Client: How does a small helical binder cover a surface that mixes aromatic and aliphatic side chains with acidic ones, which are costly to bury? My target is a DUF1795 domain-containing protein from Verrucomicrobiota.

Target sequence: MKTNLLRRSTPAFFFALLVGGFGFALSSTAQPPPPGNEVAASLAGATVVDYKKLLPLLPEPPSDWKAEEAEGATEEMGDAQLSSVHRDFQKGEGDAAPTTSISILDSAANPEYVESTQAAWAFTETTSDGYTKPVTVEGMPGFETFENEGKHGTLWLLVAKRYFLQIETTGQDASELQTWLKKIDLKKLAEIK

Starting minibinder: SRYYWILKILFDLLDPVYALRKKGGDDEEVEKEFEINNSFTAKWAEAAGDEKLLEILDFMKKN

The two are predicted to dock like this:
Amino acid sequence: MKTNLLRRSTPAFFFALLVGGFGFALSSTAQPPPPGNEVAASLAGATVVDYKKLLPLLPEPPSDWKAEEAEGATEEMGDAQLSSVHRDFQKGEGDAAPTTSISILDSAANPEYVESTQAAWAFTETTSDGYTKPVTVEGMPGFETFENEGKHGTLWLLVAKRYFLQIETTGQDASELQTWLKKIDLKKLAEIK
Amino acid sequence: SRYYWILKILFDLLDPVYALRKKGGDDEEVEKEFEINNSFTAKWAEAAGDEKLLEILDFMKKN
């Protein structure tokens, strides 16, 4: 259902707009990279896998759920290279139906994203509106958010130091993030080269 | 567009990075329209020092 995709884009739009002012330091140059650049060098130069190798990791819908066809792309944009897959799930029909999105991004050609996200994933906050916290799943670092209004959850997991797995849920309890995660063969993902 | 999901995933990934880079000082809003789904701006990439993201954005502007 394309209409539900437009509504799901709206939640991503809210995130960008809510923190749009956080980019207010754009006029100042970010601090230069550390001298030596040893972490970037140890992670640099890897080629991303073709998205077709990631597609089988996206689960089939559970009972009483429907799924859109899984999508993927591997793109070379100048010197940048990214590969990703995505699938949308919905329980029943209508604008208020629970939804889930699962995405995998291969960041092997952009190793700096591992370093910067790991720093950001250390952030912890709990309010009356929800929470943001680091998690660890099978020894892998992750990041979980949950907003009580709309029961909107997000789980990130870094697999094999290169694959960013995202699970995003609406209309579901926070525990369902782990239920969806268990449908994904993380060992198989970690072995893809 | 064929770039839509890959950029959405990437910017969702980097959103908390940009949110946590706030420093003391005045807030200034600089926003550039980005053609893909009205979600991204070059100001985010510049603040993060993400030269690869800037390269991706430049490539997309040519297409």

Consultant: Every structure and effect here is a computed prediction, with no binding measurements behind it. Mutations are always in the binder, and each mutant is compared with the incumbent, the best design so far.

Client: What happens with p.Trp5Tyr and p.Ile6Asn?

Consultant: The mutant is predicted to bind worse. In the binder's first helix, Trp5 rests against target His86 and Ile6 against target Leu82, whereas the mutant cannot be placed reliably. A polar asparagine may suit that leucine poorly, but either mutation could be responsible.

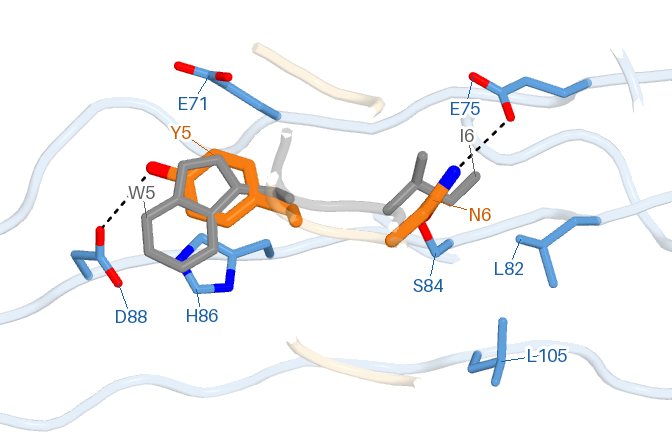
The p.Trp5Tyr and p.Ile6Asn sites, with old side chains gray, new ones orange, and target residues, including Leu82 and His86, blue. Each close-up shows one of several predicted models, with close polar atoms joined by dashes; the text counts only contacts that most of the models share.

Client: And p.Leu13Val with p.Trp44His?

Consultant: It underperforms in silico. Binder Leu13 nestles among target Thr117, Trp156 and Phe164, while binder Trp44 has no consistent partner here. The mutant's docking is uncertain; valine may be too short for that patch, and it favors helices less.

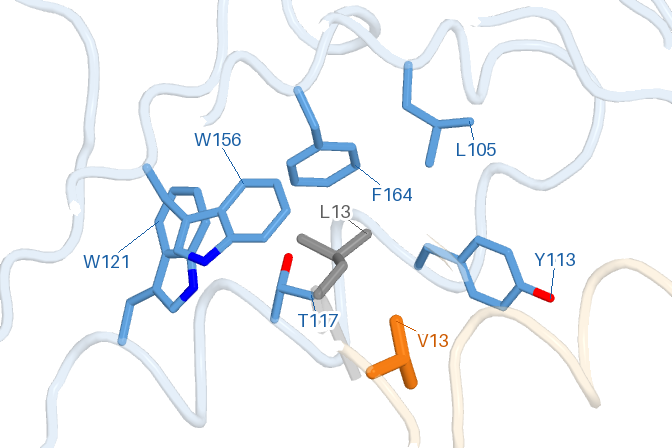
The p.Leu13Val mutation laid onto the earlier pose, near target Thr117, Trp156 and Phe164.

Client: What about p.Ala42Lys?

Consultant: Predicted affinity is higher, making this the incumbent. Neither residue at this second-helix position holds a target contact, so the contacts offer no direct explanation. The binder does shift, bringing its Tyr4 onto target Phe22 and its Leu10 onto target Leu82.

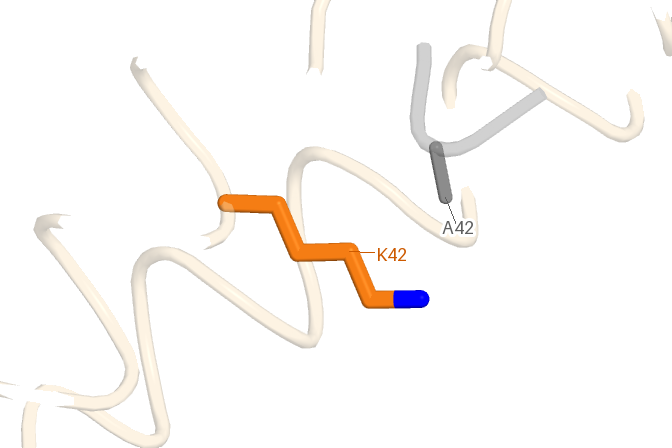
The p.Ala42Lys site, with the old binder laid onto the new pose and no target residue close enough to draw.

Client: How does p.Lys8Tyr fare?

Consultant: It is predicted to bind far worse. Binder Lys8 forms a salt bridge with target Glu168, and with tyrosine no dependable complex emerges. A neutral ring presumably cannot replace the positive charge beside that carboxylate.

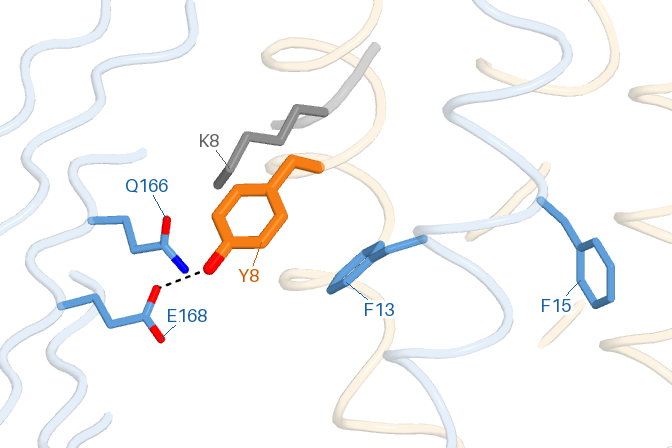
The p.Lys8Tyr site with target Gln166 and Glu168.

Client: And p.Arg2Met with p.Leu14Arg?

Consultant: Predicted affinity is lower. In the incumbent, Arg2 only grazes target Gly72 and Leu14 lacks a stable contact. The mutant's placement is unreliable, and such sparse contacts do not explain why.

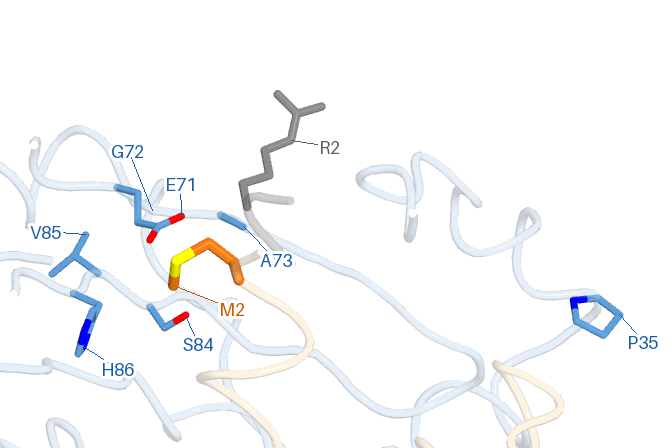
The p.Arg2Met site near target Glu71 and Gly72.

Client: What does p.Pro16Leu do?

Consultant: It outperforms the incumbent by a wide margin in silico and replaces it. Proline touches target Phe143; leucine reaches target Trp156 too. It probably fills this aromatic patch better while restoring a backbone hydrogen bond within the first helix. The binder resettles: its Tyr4 leaves target Phe22, while its second helix brings Glu33, Asn37 and Trp44 against target Ser116, Tyr113 and Glu75, respectively.

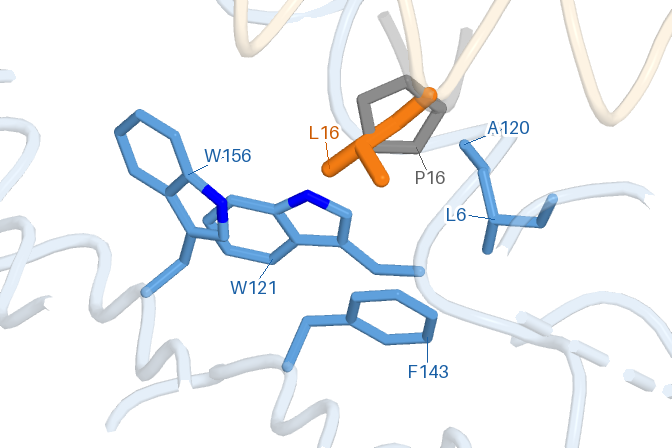
The p.Pro16Leu site with target Phe143 and Trp156.

Client: What about p.Ile9Met with p.Trp44Arg?

Consultant: Predicted affinity is much lower. Binder Ile9 lies on target Ser103, Leu105 and Trp156, and binder Trp44 now spreads over a patch including target Glu75, Met77 and Leu82. The mutant has no trustworthy binding mode. Flexible methionine and charged arginine may each fit poorly, but their effects cannot be separated.

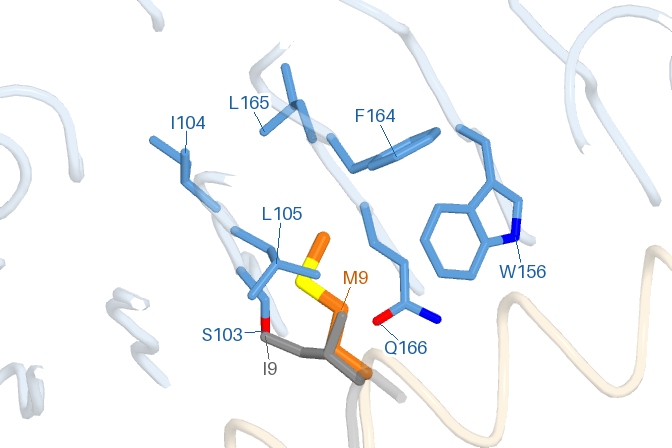
The p.Ile9Met site with target Ser103, Leu105 and Trp156.

Client: And p.Lys23Gln?

Consultant: Predicted binding is essentially unchanged, so the incumbent stays. Lysine has no lasting partner in this pose, and glutamine merely brushes target Glu125, so little seems to be gained or lost.

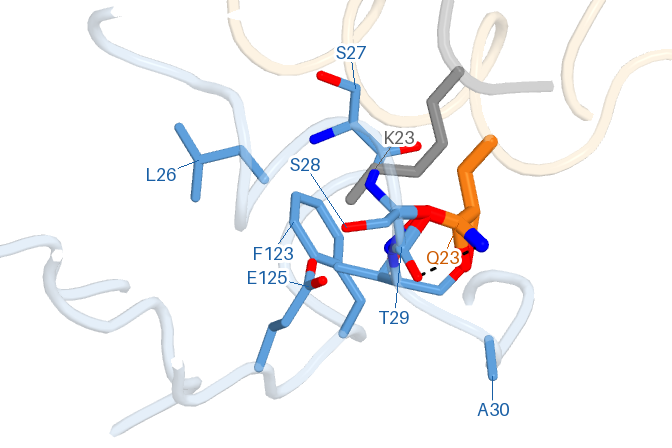
The p.Lys23Gln site near target Phe123 and Glu125.

Client: How about p.Asn37Phe with p.Trp44Phe?

Consultant: This mutant underperforms badly in silico. Binder Phe37 keeps target Tyr113 and adds Thr117, but forfeits asparagine's hydrogen bond to target Ser116. Binder Phe44 retains only target Met77 and Leu82 from tryptophan's broad footprint, and binder Leu16 slips off target Trp156. Any of these losses could matter.

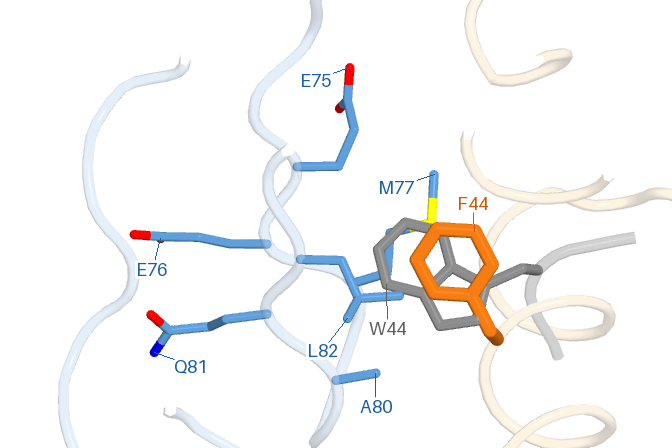
The p.Trp44Phe site with target Glu75, Met77 and Leu82.

Client: What happens with p.Asp12Glu?

Consultant: It is predicted to bind far worse. Both acids lie against target Trp156, hydrogen-bond to Gln166 and sit near the like-charged Glu168, so the contacts leave this unexplained. The pose moves, perhaps to accommodate the extra methylene.

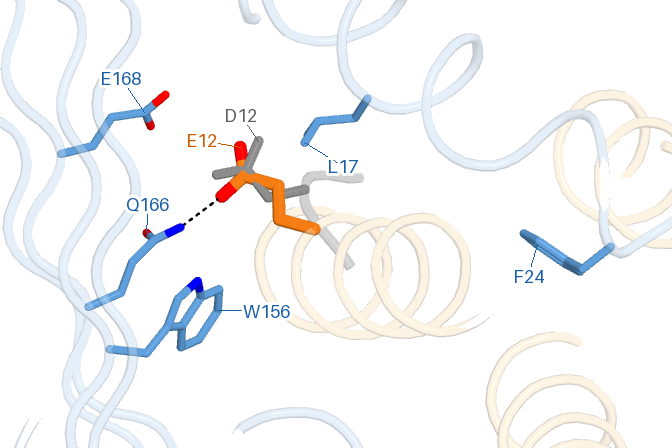
The p.Asp12Glu site with target Trp156, Gln166 and Glu168.

Client: And p.Asp15Lys with p.Gly24Val?

Consultant: The pair is predicted to bind better and is carried forward. Neither original residue engages the target steadily. Now binder Lys15 skims target Phe13, binder Val24 meets target Phe24, and a shift brings binder Leu13 onto target Trp121. Added nonpolar contact may help, as may a more positive binder facing an acidic site, but neither mutation is tested alone.

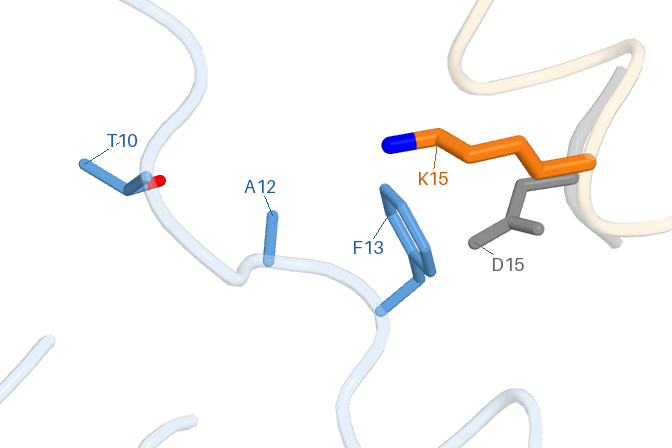
The p.Asp15Lys site near target Thr10, Ala12 and Phe13.

Client: What about p.Glu33Thr with p.Asp50Asn?

Consultant: It ties in silico and is not kept. Threonine preserves the contact with target Ser116, while binder loop position 50 loses a faint touch on target Leu5. Binder Asn37 gains a hydrogen bond to target Thr117, possibly offsetting lost packing against target Trp121 and Ala119.

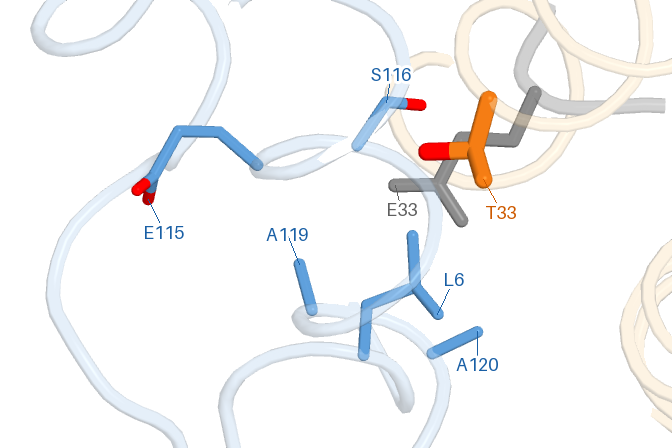
The p.Glu33Thr site with target Glu115 and Ser116.

Client: And p.Ile56Leu?

Consultant: Predicted affinity is comparable, and isoleucine stays. From the third helix it leans on target Leu6, which leucine scarcely reaches, suggesting that this contact contributes little.

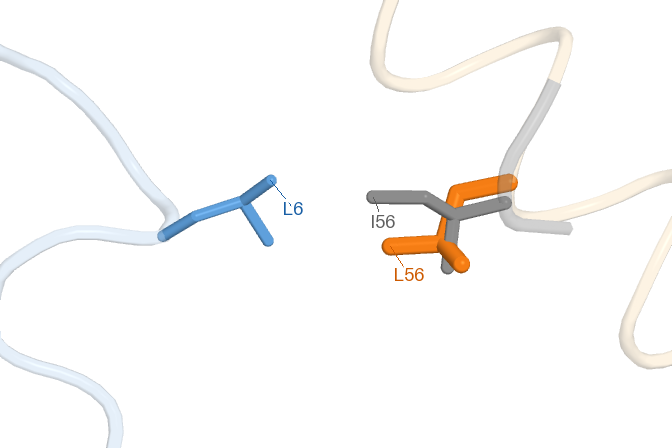
The p.Ile56Leu site beside target Leu6.

Client: How does p.Val24Ile fare?

Consultant: It is predicted to bind about as well, leaving the incumbent in place. Valine's packing against target Phe24 gives way to a glancing contact with target Phe123, so the extra carbon apparently buys nothing.

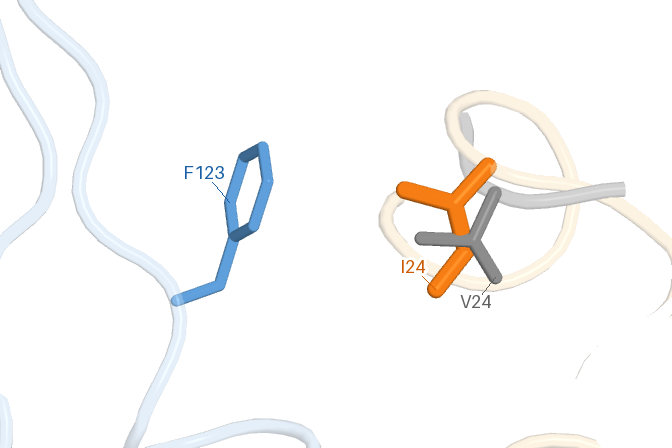
The p.Val24Ile site near target Phe123, with the old binder laid onto the new pose.

Client: What about p.Trp5Asn with p.Ala47Met?

Consultant: Predicted affinity holds level, and neither is adopted. Binder Asn5 keeps target His86 but loses tryptophan's packing and hydrogen bond with target Glu71. Either residue at binder position 47 touches target Met77. The large ring at position 5 seems dispensable, unless methionine compensates.

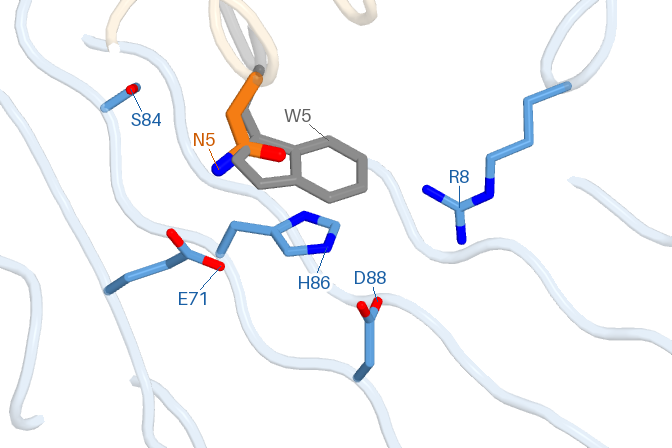
The p.Trp5Asn site with target Glu71 and His86.

Client: And p.Leu20Phe?

Consultant: It performs on a par in silico, so leucine remains. Phenylalanine keeps target Ala120 and Phe123 but gives up Phe24 and Ala119, and binder Leu13 leaves target Trp121. New contacts from binder Val17 to target Ala120 and binder Asn37 to target Thr117 may balance this.

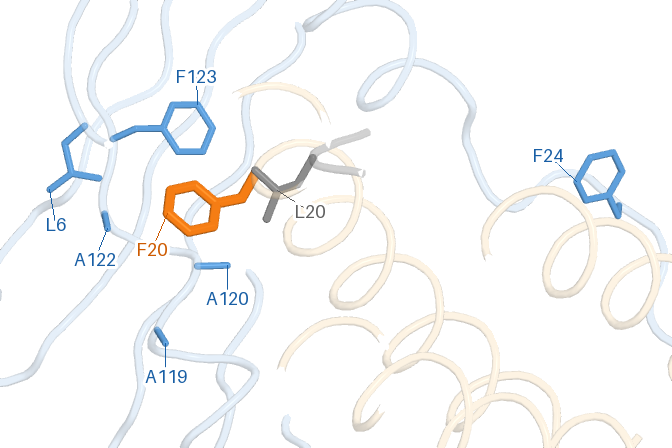
The p.Leu20Phe site with target Phe24, Ala119, Ala120 and Phe123.

Client: Which design comes out best overall?

Consultant: The one carrying p.Ala42Lys, p.Pro16Leu, p.Asp15Lys and p.Gly24Val. Its interface is modelled confidently, and it is predicted to bind far better than the start.

Its sequence: SRYYWILKILFDLLKLVYALRKKVGDDEEVEKEFEINNSFTKKWAEAAGDEKLLEILDFMKKN

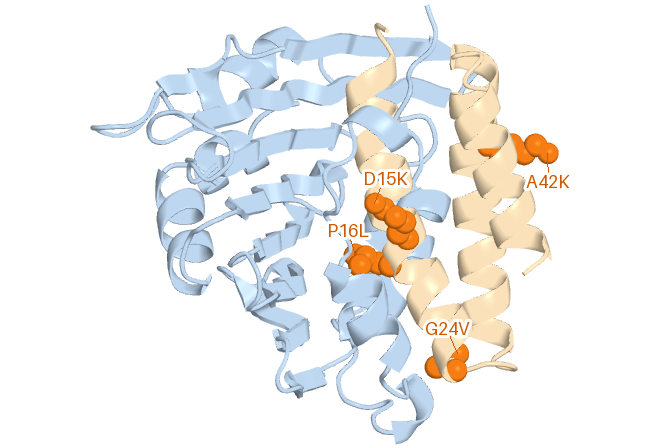
The final complex, with the target pale blue, the binder pale orange, and side chains that differ from the start as orange spheres.

Client: So what does this target want from a binder?

Consultant: The predictions favor a first helix with an aliphatic face: binder Ile9, Leu13 and Leu16 around target Trp156, flanked by binder Ile6, Leu20 and Val24. Leucine at 16 has the clearest individual support. The polar needs look specific: a positive side chain at binder position 8 for target Glu168, and a short aspartate at 12 for target Gln166. On the second helix, they favor broad Trp44 over target Met77 and Leu82, and Asn37 hydrogen-bonding to target Ser116, though that evidence comes from paired mutations. Binder Lys42 is favored without a steady contact.

They disfavor proline at binder position 16, tyrosine at 8 and glutamate at 12, and, less certainly, the replacements tried at 6, 9, 13, 37 and 44, along with the pair at 2 and 14. Extra bulk at 20 or 24 brings no predicted benefit.